Side-chain choices in a minibinder for a threonine transporter

How can a small helical protein cover a surface that mixes leucines and phenylalanines with hydroxyl groups and charges? Burying nonpolar surface generally helps association, but any polar group buried alongside it needs a partner to replace the water it loses. That is the problem posed by this site on a threonine transporter from Pseudomonadota, approached here with a 74-residue minibinder.

Target sequence, possibly a single domain: MDTIMSQEHKPITFNSPLEAGIRAVSILGAAYPQTYDLQRLVALDYLLVHTGDIDGPDNLHPPTPMRSAELLVRRKLVEQSLLLMMTRDLVEREVTSEGIKYGAGENAATFLSSVSSNYLLSLKDRAVWLVETIGDLTDEQFKGMMRRFFDKWVEQFQSIEQSLGGEV

Starting binder sequence: MKKKKLTKEEKEQLKKKKYFLNILADAVLEQVKLAPEYTTEQHLEQVDDIEQIAKDNDMADYDVEDLREIIRNR

All structures and binding effects here are computed, and none has been checked by experiment. Substitutions are always in the binder, and each variant is built on and compared with the current lead, initially the starting design.

In the binder's first helix, I23 rests against target R88 and F111. What does I23L do?

Result: The variant is predicted to bind worse. Leucine keeps target R88 but trades F111 for L90. The two side chains are isomers, so branching shape probably matters here.

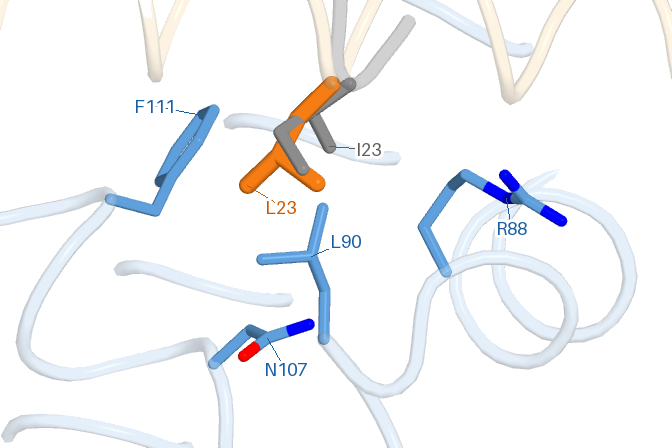
I23L near target R88, L90 and F111, with the old side chain in gray, the new one in orange and target residues in blue. Throughout, dashed lines are the polar contacts of just the one model drawn; some don't hold up in repeat predictions, and the text doesn't count them.

On the same helix, F20 lies against target F111, V115 and L120. How does F20S fare?

Result: The predicted effect is negative. Serine still touches target F111 and hydrogen bonds to S114, but loses V115 and L120. The new bond apparently cannot replace the ring's nonpolar coverage.

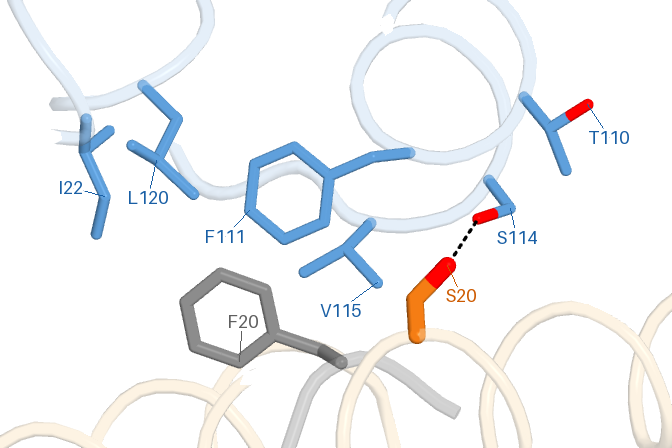
F20S with target F111, S114, V115 and L120.

What if that ring, beside target F111, V115 and L120, gives way to a long, charged side chain in F20K?

Result: The change is predicted to be severely damaging, and the binder cannot be placed reliably. A plausible cause is the cost of burying a charge among nonpolar groups.

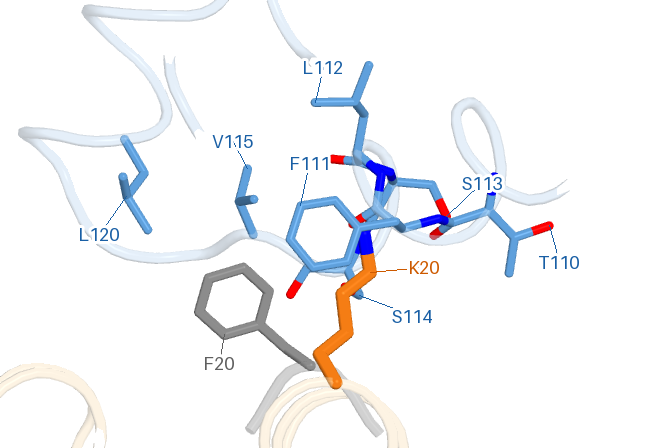
F20K laid onto the earlier design's pose, with target F111, V115 and L120.

Further along the first helix, A27 touches target L84 and R88. What follows from A27L?

Result: This variant is predicted to bind better and becomes the current lead. Leucine keeps both partners and reaches target L18 and M85, likely filling hydrophobic space that alanine leaves empty.

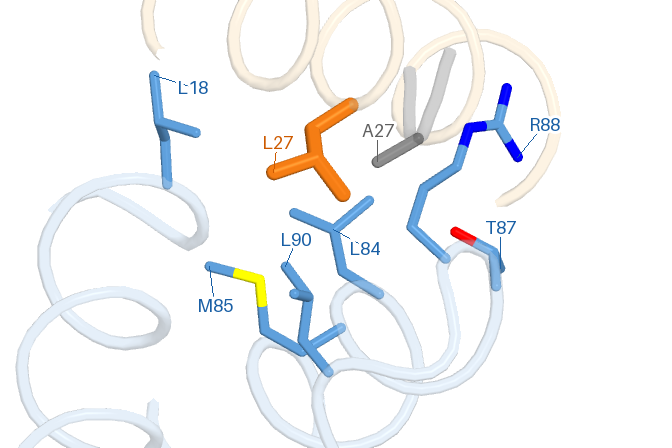
A27L among target L18, L84, M85 and R88.

In the binder's second helix, D49 sits near the like charge of target E19. What is the effect of D49H?

Result: It is predicted to be tolerated, without a gain, so the lead stands. Histidine contacts target I12 and hydrogen bonds to E19, while binder Q46 loses a backbone bond to target L18. These changes may offset each other.

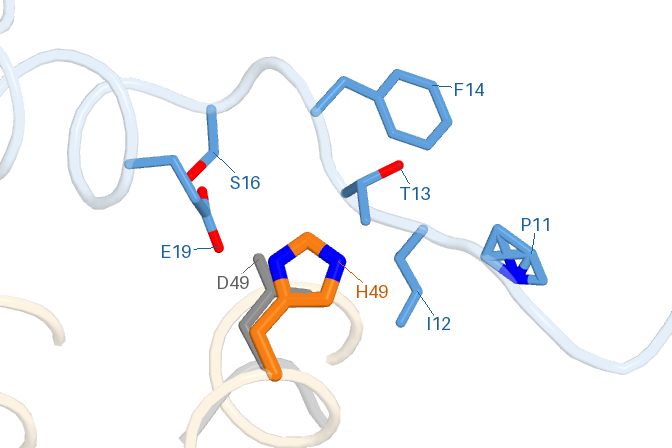
D49H near target I12, S16 and E19.

Binder L34, in the first helix, contacts target L84, and D56, in the second, grazes target S117. How do L34F and D56S act together?

Result: The pair is computed to be neutral and is not kept. The binder shifts, with F34 still on target L84 and S56 lacking a steady partner. The larger ring seems to find nothing extra to cover.

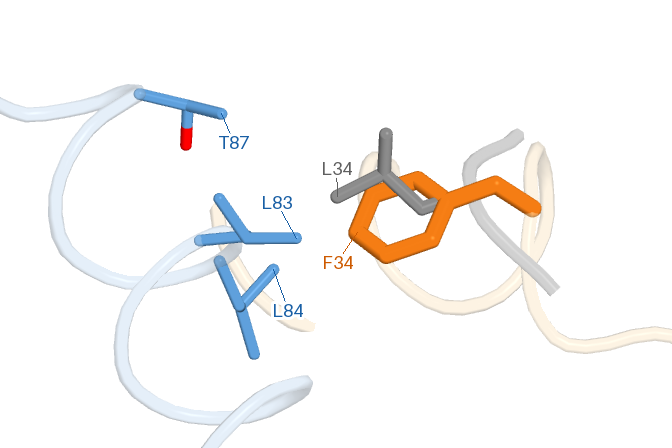
L34F beside target L83, L84 and T87.

First-helix L24 meets target I22 and F111. What happens with L24A?

Result: Predicted binding is about the same, and the lead is unchanged. Alanine touches target L18 instead, suggesting that leucine's bulk is dispensable here.

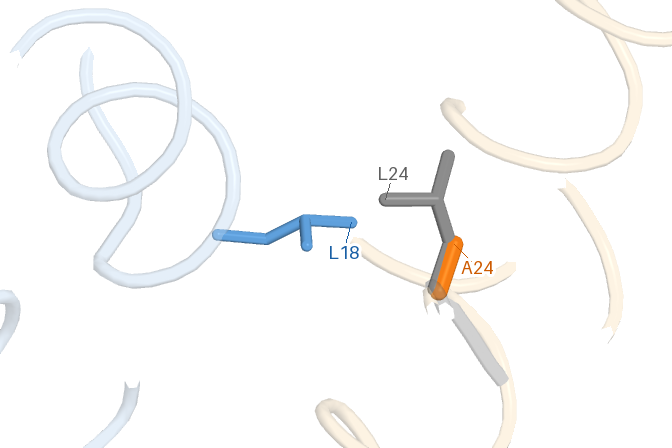
L24A near target L18, with the old binder laid onto the new pose.

Binder L27 nestles among target L18, L84, M85 and R88. How does the similarly sized side chain of L27Q compare?

Result: It is computed to be strongly unfavorable, leaving no dependable model of the complex. Glutamine's amide probably lacks hydrogen-bond partners in this largely nonpolar pocket.

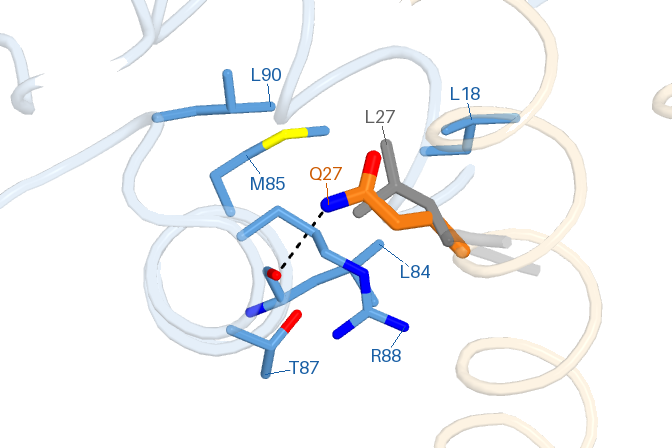
L27Q with target L18, L84, M85 and R88.

Binder F20 covers target F111, S114, V115 and L120. In the second helix, E45 has no steady partner, while N57 bonds to target S116 and the S117 backbone. What do F20N, E45Q and N57R do?

Result: Together they are predicted to bind worse. In a shifted pose, N20 keeps only target S114, Q45 brushes K10, and R57 skims S114 and S116. Losing the ring fits the earlier results at position 20, though the lost bonds at 57 may also count.

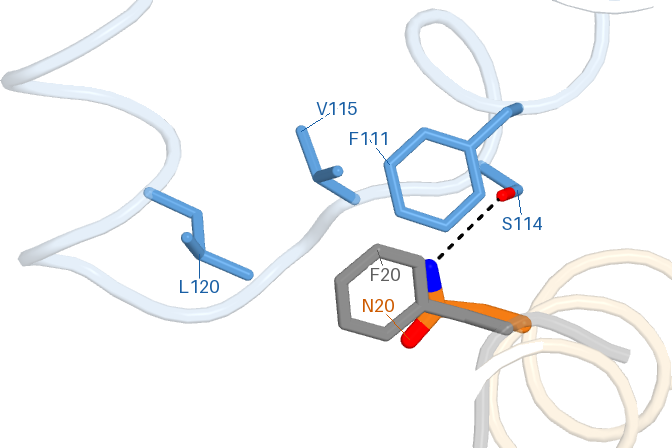
F20N with target F111, S114, V115 and L120.

On the first helix, Y19 touches target T110 and S114, and E30 touches target T87 and forms a salt bridge with R88. Binder E45 has no regular contact. What comes of Y19K, E30D and E45N?

Result: The predicted effect is negative, and the binder moves. D30 keeps the salt bridge and bonds to target T87, but K19 and N45 hold no steady contacts. Lost tyrosine packing is one possible cause.

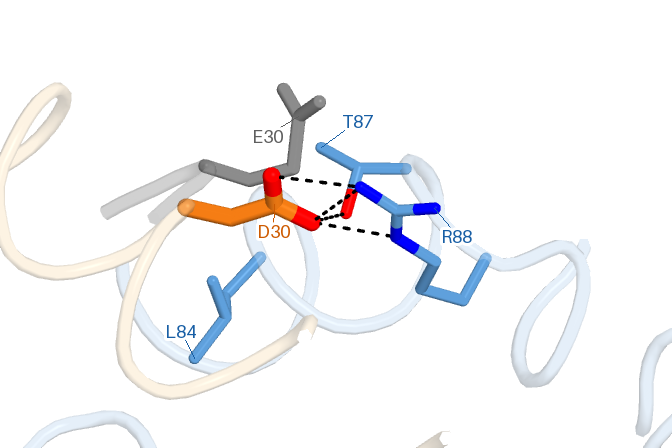
E30D near target L84, T87 and R88.

Along the first helix, K16 meets target S114, L24 meets target I22 and F111, and E30 pairs with target R88. How do K16S, L24F and E30Y fare?

Result: The variant is predicted to bind far worse. The pose changes: S16 makes a backbone bond to target S114, F24 contacts I4 and L18, and Y30 lies on L84 and T87. The missing salt bridge or crowding at 24 could be responsible.

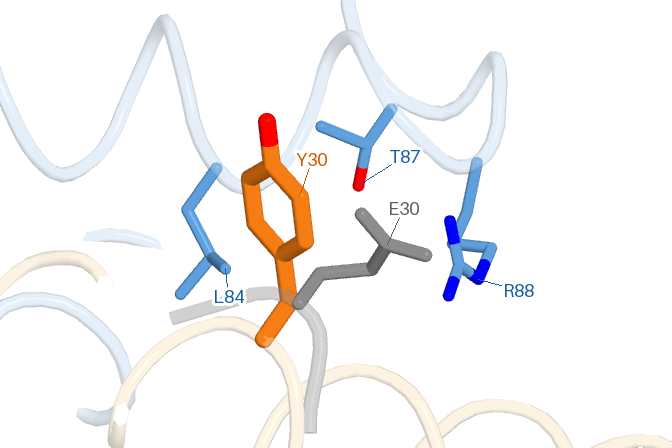
E30Y with target L84, T87 and R88.

Neither A35, in the loop between the binder's helices, nor E45 contacts the target steadily. What do A35F and E45Y bring?

Result: The pair is predicted to be advantageous, giving a new lead. F35 settles against target P17 and Q80, while Y45 has no steady partner. Ring packing on proline is a likely contributor, although the substitutions are not tried separately.

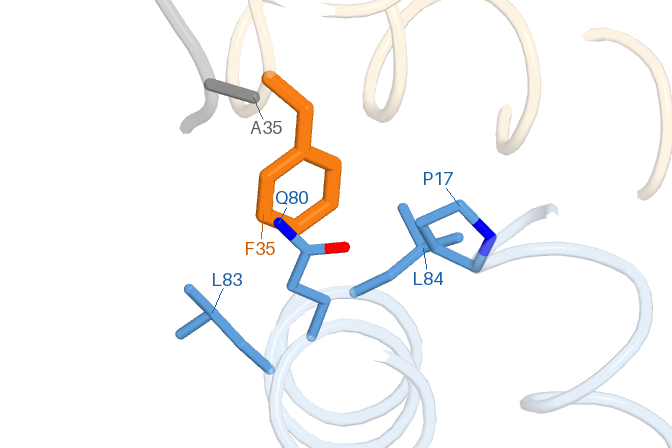
A35F beside target P17, Q80 and L84.

Binder loop residue Y38 touches target P17 and bonds to Q80. In the second helix, Q46 bonds to target S16 and E19 and touches L18, and D49 lies near target E19. What about Y38E, Q46H and D49P?

Result: The combination is computed to be highly unfavorable, with a displaced binder. E38 keeps target Q80 and gains a salt bridge to K76 but loses P17. H46 only grazes target M1, and P49 has no steady contact. Lost packing and proline's tendency to disrupt helices may both contribute.

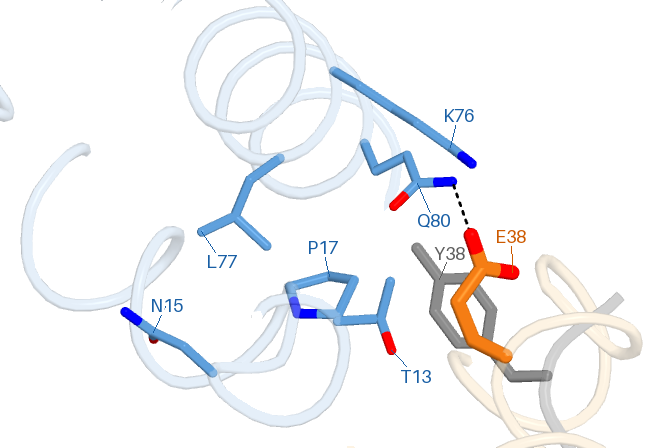
Y38E near target P17, K76 and Q80.

First-helix Q31 touches target P17 and L84 and bonds to the L18 backbone. Binder Q46 bonds to target S16 and E19, and binder N57 to the target S116 backbone. What is the effect of Q31A, Q46M and N57S?

Result: The predicted effect is positive, and all three enter the current lead. A31 keeps target L84, M46 lies against S16 and L18, and S57 bonds to S116. Nonpolar side chains may suit the area around target L18 better than amides, but no single substitution can be credited.

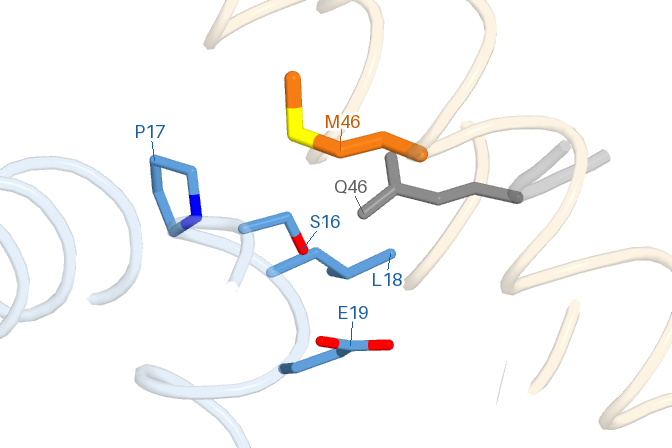
Q46M with target S16, P17, L18 and E19.

First-helix L14 has no steady target contact, binder F35 rests on target P17 and Q80, and binder M46 on target S16 and L18. How do L14E, F35M and M46Q fare?

Result: They are predicted to be very damaging. The binder shifts, and E14 remains without a partner. M35 adds target F14 to its contacts, while Q46 leaves target S16 and L18 for F14. Uncovering L18 or losing the ring may matter, though the contacts do not settle the cause.

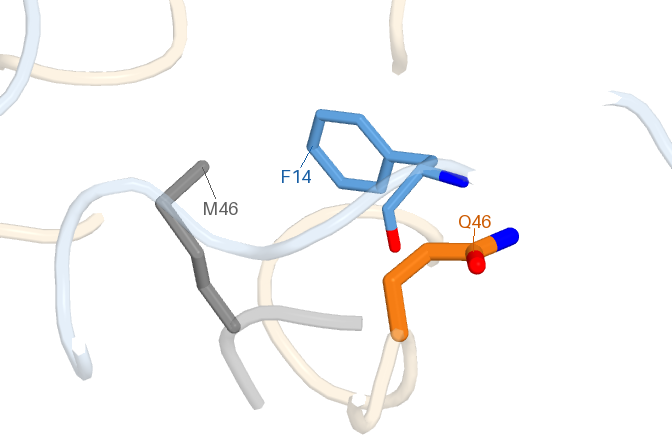
M46Q near target F14, with the old binder laid onto the new pose.

The best design overall carries A27L, Q31A, A35F, E45Y, Q46M and N57S. It is predicted to bind far better than the start, with a confidently modeled interface in which binder Y45 now touches target F14 and S16.

Final binder sequence: MKKKKLTKEEKEQLKKKKYFLNILADLVLEAVKLFPEYTTEQHLYMVDDIEQIAKDSDMADYDVEDLREIIRNR

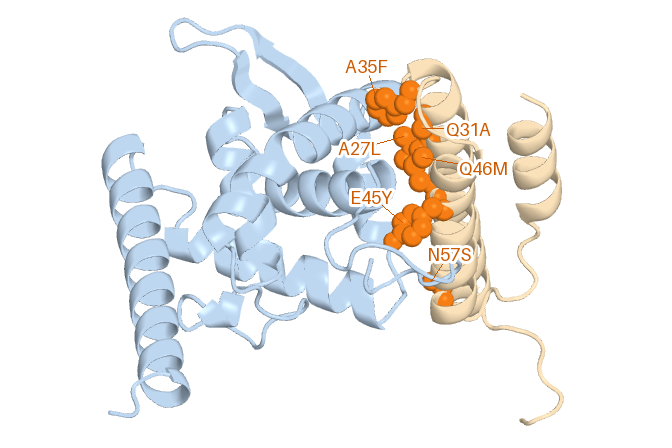
The final complex, with the target pale blue, the binder pale orange and side chains that differ from the start as orange spheres.

The predictions favor two nonpolar anchors on the binder: phenylalanine at 20, against target F111, V115 and L120, and leucine at 27, among target L18, L84 and M85. They also prefer isoleucine to leucine at 23, while 24 can be small. On evidence from combined substitutions only, they favor rings at 35 and 38 over target P17 and Q80, methionine at 46 beside target L18, tyrosine at 19 and 45, small residues at 31 and 57, and an acid at 30 facing target R88. They argue against polar or charged side chains at either anchor, and possibly against proline in the second helix.